# Mutating a minibinder against TusC

The target is sulfurtransferase complex subunit TusC, from bacteria.

Target sequence: MGEKKVLINICKAPFGTTFYTEGLRAGVGASAGIDENIPTILFQSDGVFYCLKDVDRTDSLAYFQSFKGMETQLYAVKEDLDERSISEDELAADITVIPRQKAFELFQENDFNMDF

Starting binder: GRYDVVLWLLFQNEKGRINVQPLRGTYEDGRLRIDNVNEDEIESRLRRYRARARLTVKRDGRSFRDKLDVDGMSVEEVFDLVLDEVRAFAASQ

Co-folded model of the target and the binder:
Amino acid sequence: MGEKKVLINICKAPFGTTFYTEGLRAGVGASAGIDENIPTILFQSDGVFYCLKDVDRTDSLAYFQSFKGMETQLYAVKEDLDERSISEDELAADITVIPRQKAFELFQENDFNMDF
Amino acid sequence: GRYDVVLWLLFQNEKGRINVQPLRGTYEDGRLRIDNVNEDEIESRLRRYRARARLTVKRDGRSFRDKLDVDGMSVEEVFDLVLDEVRAFAASQ
């Protein structure tokens, strides 16, 4: 059913008027669209702050539960976490930590990306 | 020498929602400069929200990183704390 693989690349910090949901909603929308694209979610740079387990996840919990139900992969880049002094025990449980090299491979493995 | 400084301010409301404001700057000649900052806006957020910070200081491939508890601080106190940390790192070089 899914015709194309899309990488949802979330790079901007959760700052300003729009909470982090636009990237997550794009991921859910991609899987539910007419083309039924297959999303992978990548948190890079300041975007890794979305992965903290200490946040109120009420607005985002449904998106993460949808991703779990679809077996969507959620990645955070190790080097960006280290730069920001974020340890793996501070992360939500469904986040997989990957090295930067793996993130480059994800861009190559997907048909297109959407940056947030 | 010239040091690149990044300060991430993590502001958390009563519902646990986090906003993260990155502040970038430099340390040189004993002075810390933070780019494009509205100190009044940061002061307002420091008064309203629980606040934590992450600090990274870099020069020539070397780095210093720290987690800072800045809750209850004024913007001046936050920047003084950062300046002290950067000066200590610079002195250790």
């Amino acid at each position: 059913m899914g015709e194309k693989k899309v990488l949802i690349n979330i790079c901007k910090a959760p700052f300003g008027t729009t909470f982090y949901t636009e990237g997550l909603r794009a991921g859910v929308g991609a899987s539910a669209g007419i083309d039924e694209n297959i999303p992978t979610i990548l948190f890079q740079s300041d975007g890794v702050f979305y992965c903290l387990k200490d946040v109120d996840r009420t607005d985002s919990l449904a998106y993460f539960q949808s991703f779990k139900g679809m077996e969507t992969q959620l990645y955070a880049v190790k080097e960006d976490l280290d730069e920001r002094s974020i340890s793996e025990d501070e992360l939500a449980a469904d986040i997989t930590v990957i090295p930067r090299q793996k993130a480059f491979e994800l861009f190559q493995e997907n048909d297109f990306n959407m940056d947030f | 020498g010239r040091y690149d400084v990044v300060l991430w301010l993590l502001f958390q409301n009563e519902k646990g929602r986090i906003n993260v404001q990155p502040l970038r700057g430099t340390y040189e000649d004993g002075r810390l400069r933070i780019d494009n900052v509205n100190e009044d806006e940061i002061e307002s957020r420091l008064r309203r929200y629980r606040a934590r910070a992450r600090l990274t200081v870099k020069r020539d491939g070397r780095s210093f990183r720290d987690k800072l508890d800045v809750d209850g601080m004024s913007v001046e106190e936050v920047f003084d704390l950062v300046l002290d940390e950067v000066r200590a790192f610079a002195a250790s070089q």

All structures and binding outcomes here are computed, not measured.

## Q12K and K67L

Q: On binder strand 1, Q12 hydrogen-bonds to the backbone of target D54. On strand 5, K67 rests against target S85 and forms a salt bridge with E90. How do Q12K and K67L change binding?

A: They sharply erode predicted binding, so the starting design remains the parent, the best design so far. K12 gains a salt bridge to target D54, but L67 makes no lasting contact, and links to target D56 and E83 break elsewhere. Removing the charge opposite E90 may contribute.

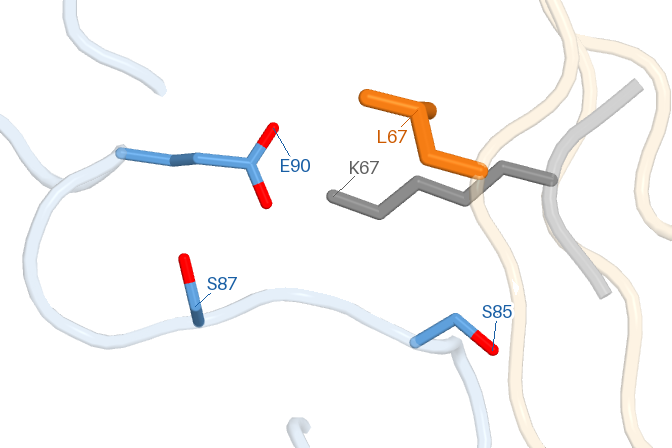
K67L is shown near target S85, S87 and E90, with the old side chain gray, the new one orange and target residues blue. Only one of the repeated predictions is pictured each time, with dashes for its possible hydrogen bonds; some don't hold up in repeat predictions, and the text doesn't count them.

## R54V and R65N

Q: Binder R54, on strand 4, touches target R84, bonds to the S85 backbone and pairs with E90. Binder R65, on strand 5, bonds to the target's D82 backbone and pairs with E83. Will R54V and R65N let the binder engage more strongly?

A: No, the prediction is much weaker binding, with no reliable bound arrangement. Both replacements are shorter and uncharged, which probably leaves this acidic patch poorly matched.

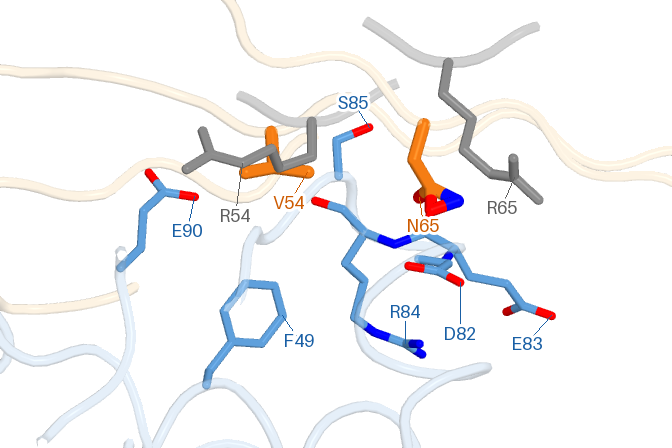
R54V and R65N are shown with target F49, D82, E83, R84, S85 and E90.

## R17L and T56L

Q: Binder loop residue R17 touches target D56 and forms a salt bridge with D59. Binder T56, on strand 4, hydrogen-bonds to the target's E83 backbone. Do R17L and T56L cost any binding?

A: No, predicted binding improves, and this variant becomes the parent. L17 lies against target V55 and makes backbone hydrogen bonds with D54 and D56, replacing those from binder Q12 and G16. L56 packs against target E83. A better-seated loop and added nonpolar contact may outweigh the lost salt bridge, though neither mutation can be credited alone.

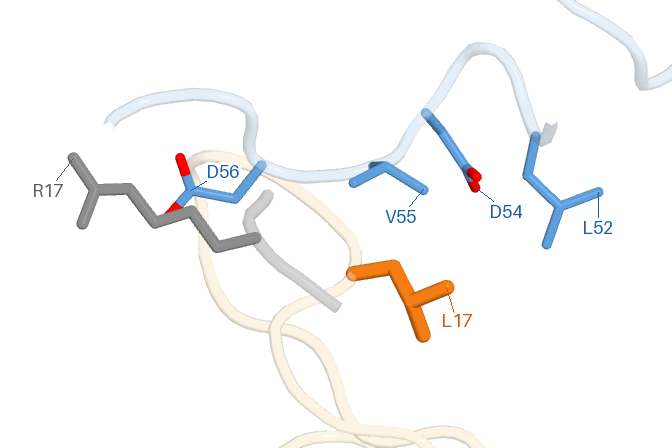
R17L is shown with target L52, D54, V55 and D56, with the old binder overlaid on the new pose.

## G16E and L56H

Q: Binder loop residue G16 only grazes target D54 and D56, while binder L56 rests on target E83. Would G16E and L56H be worth keeping?

A: No, modelled binding declines steeply. E16 touches target D56 and hydrogen-bonds to T58, and H56 still meets target E83. However, target D54 loses its backbone bond to binder L17 and its salt bridge to binder R52. Replacing flexible glycine with an acid may unsettle the loop beside this acidic surface.

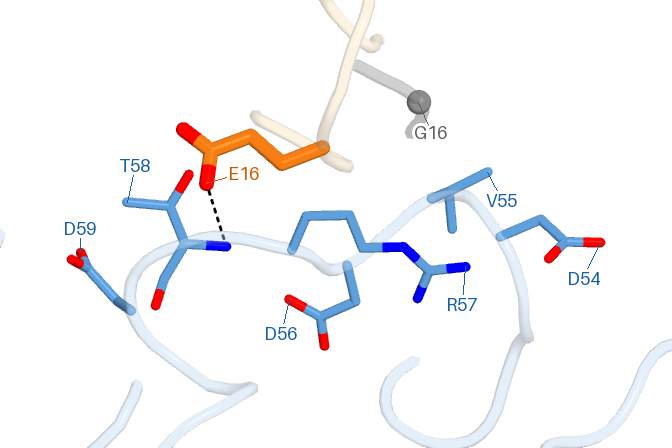
G16E is shown beside target residues D54 through D59.

## W8Q and G16Y

Q: Binder W8, on strand 1, hydrogen-bonds to target D46 and lies against D46, F49 and R84. Binder G16 has little contact. Does the W8Q, G16Y variant retain less affinity than the parent?

A: Yes, it is predicted to retain far less, and no dependable complex emerges. Glutamine can hydrogen-bond but lacks tryptophan's broad ring, a plausible loss here. Tyrosine may also strain the glycine loop.

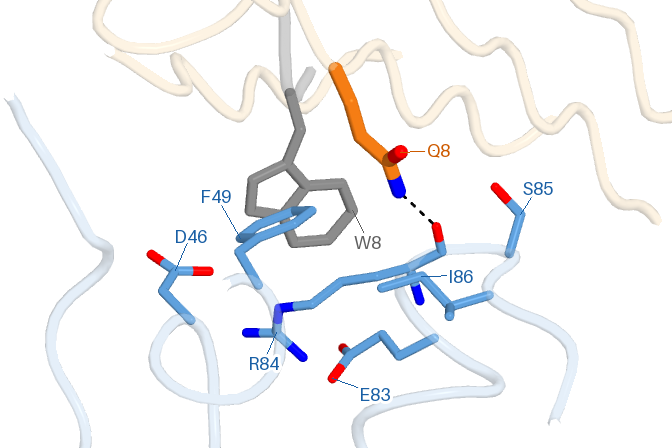
W8Q is shown with target D46, F49 and E83 through I86.

## V20M and L56Y

Q: Binder V20, on strand 2, sits against target A13 and F49, and binder L56 against target E83. Is the V20M, L56Y variant a poorer binder than the parent?

A: Yes, a much poorer one in the prediction. M20 reaches target F15, D46 and F49, and Y56 stays on E83. Binder R54 stops packing against target S85, and binder K58 loses its salt bridge to E83. The larger side chains may disturb their neighbours' fit.

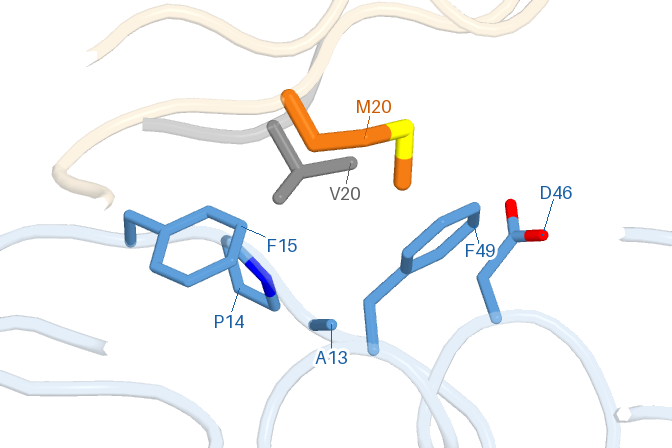
V20M is shown with target A13, P14, F15, D46 and F49.

## P22H and R65K

Q: Binder P22, on strand 2, scarcely reaches target A13 and D46. Binder R65 bonds to the target's D82 backbone and touches D82 and E83. What do P22H and R65K do to binding?

A: They boost predicted binding, and both pass into the new parent. H22 packs against and hydrogen-bonds to target D46, while K65 keeps the D82 bond and E83 contact. Binder L17 gains target F15, and binder R24 no longer sits near the like-charged target R84. The added bond and reduced repulsion may outweigh the contacts that binder N19 and R52 lose.

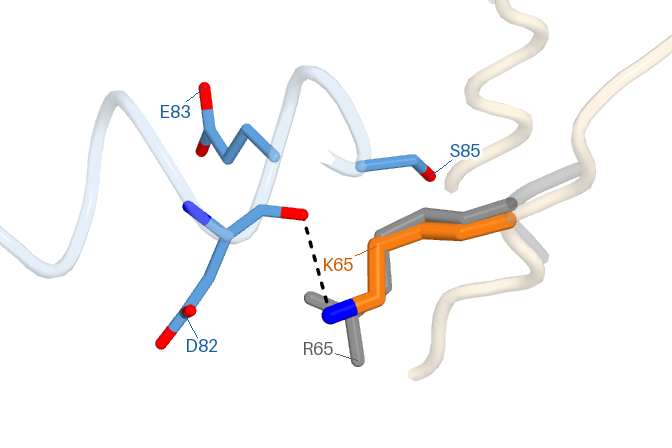
R65K is shown with target D82, E83 and S85.

## N19Q and R52E

Q: Binder N19, on strand 2, now only brushes target F15 and G16. Binder R52, on strand 4, hardly meets target E90. Will N19Q and R52E strengthen the binder's hold?

A: No, its computed hold is far weaker. Q19 gains packing with target F15 and a hydrogen bond to D56, while E52 finds no stable partner. These contacts do not explain the drop, although E52 could repel nearby target acids.

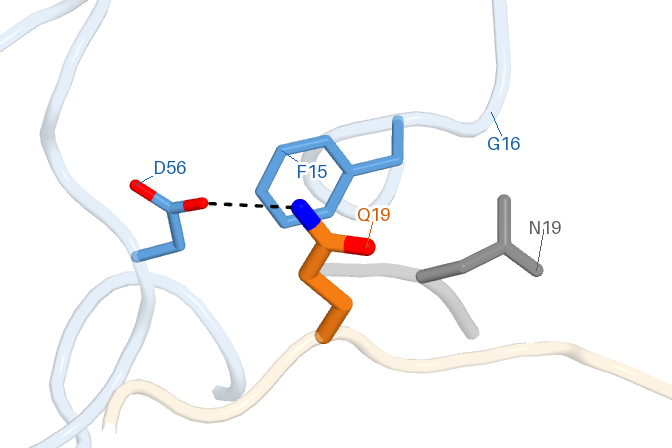
N19Q is shown with target F15, G16 and D56.

## L17H and L56A

Q: Binder L17 touches target F15 and V55 and bonds to the D54 and D56 backbone. Binder L56 leans on target E83. Is there a binding cost to L17H and L56A?

A: Yes, a large predicted cost. Both new residues make only marginal contact, the binder shifts, and its K65 loses the bond to target D82. Polar histidine and small alanine probably cannot replace the leucines' packing.

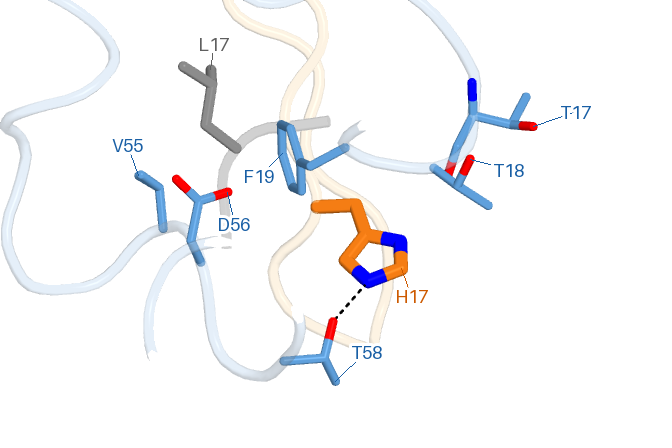
L17H is shown with target T17, T18, F19, V55, D56 and T58, with the old binder overlaid on the new pose.

## L10V and L56I

Q: Binder L10, on strand 1, contacts target F49, and binder L56 contacts target E83. Are L10V and L56I worth adopting?

A: No, expected binding falls greatly. V10 still meets F49, but the binder shifts and I56 lands on target R84 and S85. Hydrogen bonds from binder W8 to target D46 and binder L17 to target D54 disappear. Both replacements branch close to the backbone, suggesting that shape matters as well as hydrophobicity.

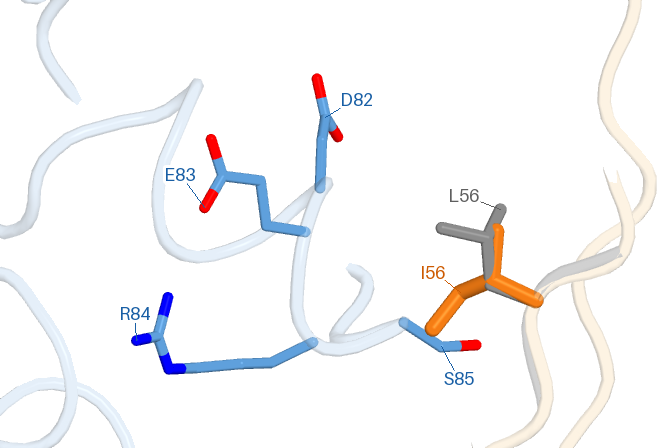
L56I is shown with target D82 through S85, with the old binder overlaid on the new pose.

## H22S and D66T

Q: Binder H22 touches and hydrogen-bonds to target D46. Binder D66, on strand 5, just skims target S85. Does the H22S, D66T variant keep less affinity than the parent?

A: Yes, its predicted affinity is far lower. S22 hardly reaches D46, T66 stays peripheral, and binder L10 and L17 lose their packing with target F49 and F15, respectively. Serine is probably too short to stand in for histidine.

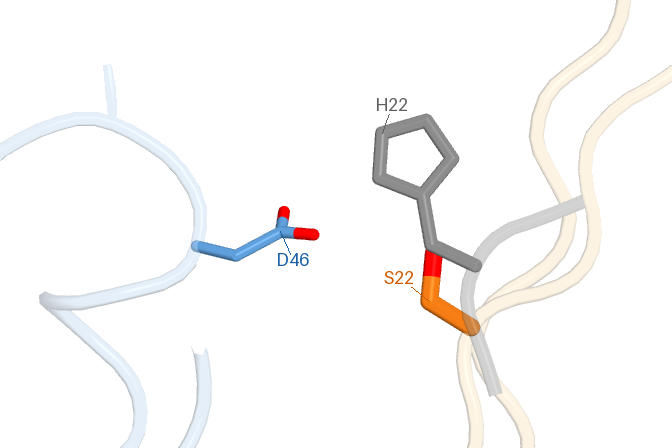
H22S is shown with target D46.

## K15V and N19F

Q: Binder loop residue K15 lies against target D56, while binder N19 is at the fringe of target F15 and G16. Do K15V and N19F make a poorer binder?

A: Yes, far poorer as modelled. F19 packs against F15, but V15 nearly loses D56, and binder L17 gives up target V55 and both backbone bonds. The new aromatic contact apparently cannot offset a loosened loop.

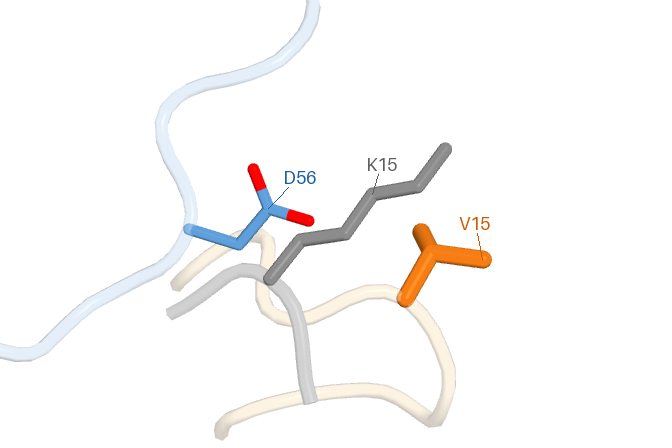
K15V is shown with target D56, with the old binder overlaid on the new pose.

## N13H and I18V

Q: Binder loop residue N13 lightly touches target D56, and binder I18, on strand 2, packs against it. How does binding respond to N13H and I18V?

A: It is predicted to erode severely. H13 adds a hydrogen bond to D56 and V18 keeps its contact, while binder L17 loses target F15. That loss may matter, but the contacts offer no clear reason for so large a drop.

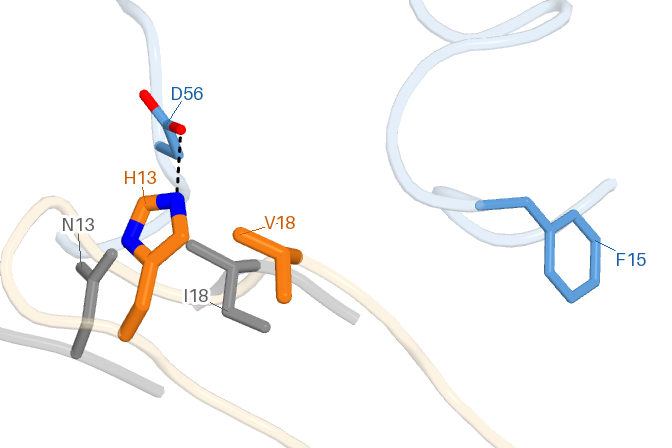
I18V and N13H are shown with target F15 and D56.

## W8R and R54Q

Q: Binder W8 bonds to target D46 and touches F49, E83 and R84. Binder R54 bonds to the target backbone at R84 and S85 and pairs with E90. Will W8R and R54Q tighten binding?

A: No, computed binding is much weaker, and the binder has no convincing placement. Arginine at position 8 may repel target R84 while sacrificing aromatic packing, and neutral Q54 cannot form a salt bridge.

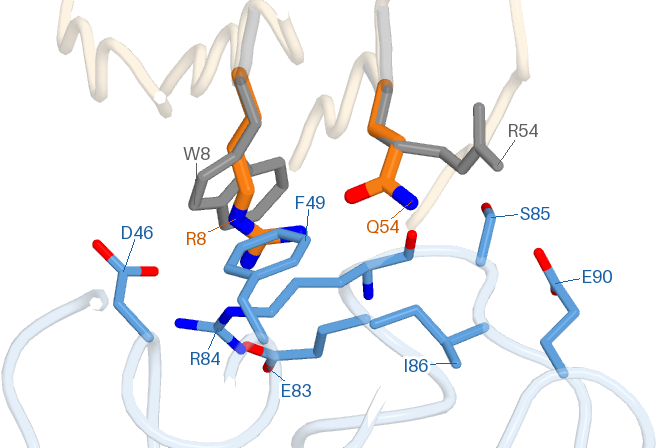
W8R and R54Q are shown with target D46, F49, E83 through I86 and E90, with the variant overlaid on the parent's pose.

## N13L and L17A

Q: Binder N13 has minimal contact with target D56, whereas binder L17 engages target F15, V55 and the D54 and D56 backbone. Do N13L and L17A sacrifice any binding?

A: Yes, much of the predicted binding is lost, and the complex is too uncertain to assign contacts. Alanine may be too small to seat the loop, though L13 could share responsibility.

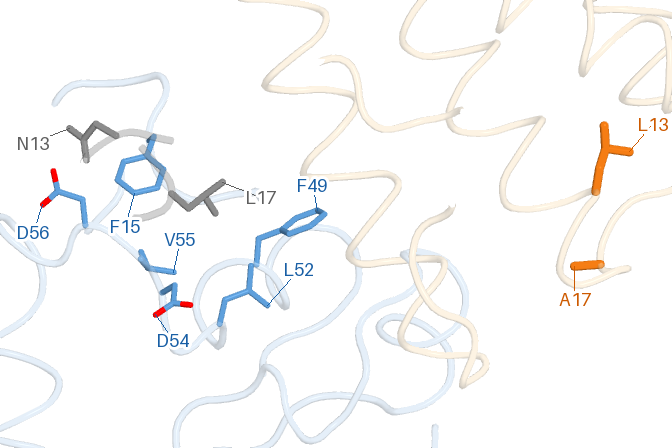
L17A and N13L are shown with target F15, F49, L52 and D54 through D56, with the variant overlaid on the parent's pose.

## K15R and L17Q

Q: In the binder loop, K15 touches target D56, and L17 lies against target F15 and V55 while bonding to the adjacent backbone. Would K15R and L17Q be useful to keep?

A: No, predicted binding declines sharply. R15 forms a salt bridge with D56, but Q17 only packs against D56, without leucine's nonpolar contacts or backbone bonds. This again suggests that position 17 suits a sizeable hydrophobic residue.

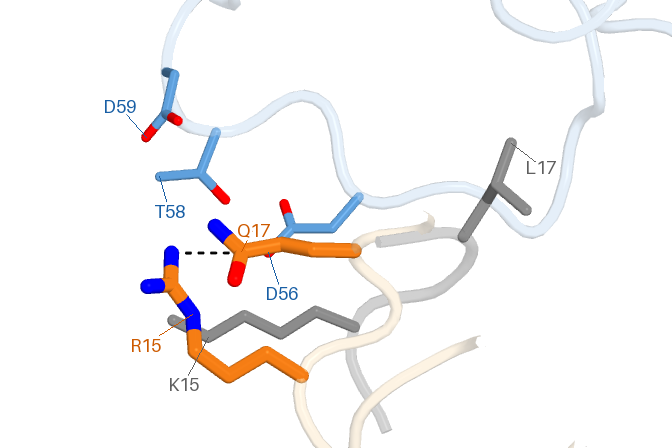
L17Q and K15R are shown with target D56, T58 and D59, with the old binder overlaid on the new pose.

## I18L and D66W

Q: Binder I18 rests on target D56, and binder D66 grazes target S85. Does the I18L, D66W variant have less affinity than the parent?

A: Yes, it is expected to have much less. L18 instead meets target P14, F49 and V55, while W66 adds little contact. Binder L17 loses target F15, V55 and its D54 bond, so the adjacent leucines may compete for one surface.

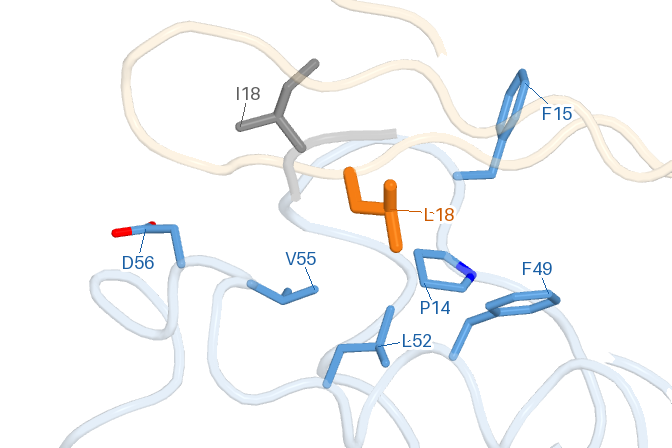
I18L is shown with target P14, F15, F49, L52, V55 and D56.

## K15Y and K67H

Q: Binder K15 contacts target D56, and binder K67 touches target S85 and pairs with E90. Is the K15Y, K67H variant a weaker binder than the parent?

A: Yes, it is predicted to be far weaker. Y15 only skims target D54 through D56. H67 hydrogen-bonds to the S85 backbone but lacks the E90 salt bridge, and binder K65 loses target E83. Removing positive charge near these acids is a likely cause.

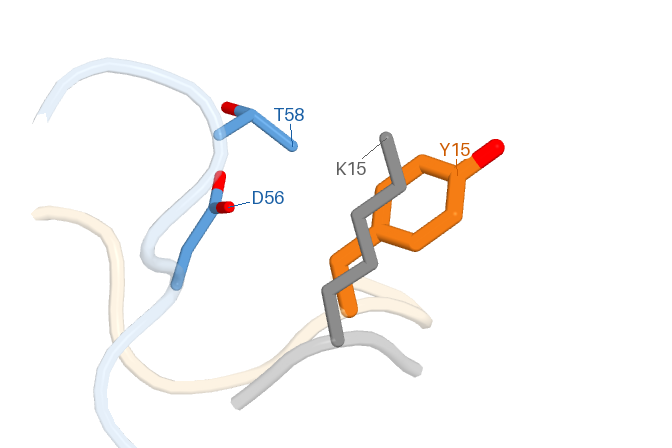
K15Y is shown with target D56 and T58.

## What TusC wants from a binder

The best design carries R17L, P22H, T56L and R65K. It is predicted to bind far better than the starting design, with a confidently modelled interface.

Final binder: GRYDVVLWLLFQNEKGLINVQHLRGTYEDGRLRIDNVNEDEIESRLRRYRARARLLVKRDGRSFKDKLDVDGMSVEEVFDLVLDEVRAFAASQ

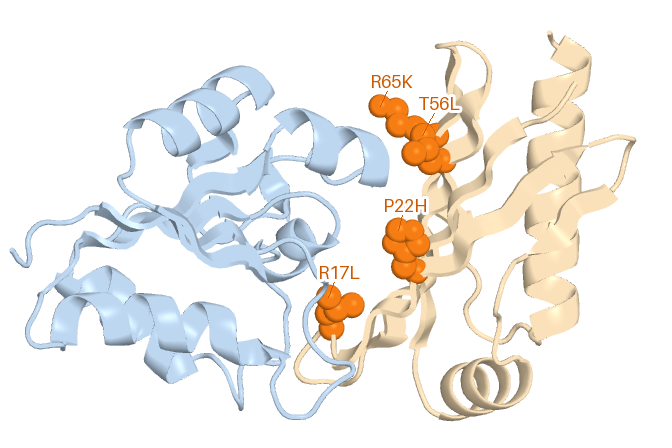
The whole final complex is shown with the target pale blue, the binder pale orange and side chains that differ from the start as orange spheres.

Because the mutations come in pairs, preferences at single positions are inferences. Around target D46 and F49, the predictions favor binder W8 and H22, rings that both pack and hydrogen-bond, alongside the nonpolar L10 and V20. At target F15 and D54 through D56, they favor a hydrophobic leucine at binder position 17, with its backbone bonded to the target and K15, G16 and I18 retained around it.

Along the target's acidic stretch from D82 to E90, the predictions favor long, positive side chains at binder positions 54, 65 and 67, with leucine at 56 against target E83.

They argue against removing those charges or W8, adding acids near the target's own, and changing the size or branching of well-fitted nonpolar residues. They also give little reward for a new peripheral contact that comes at the expense of binder L17's packing or backbone bonds.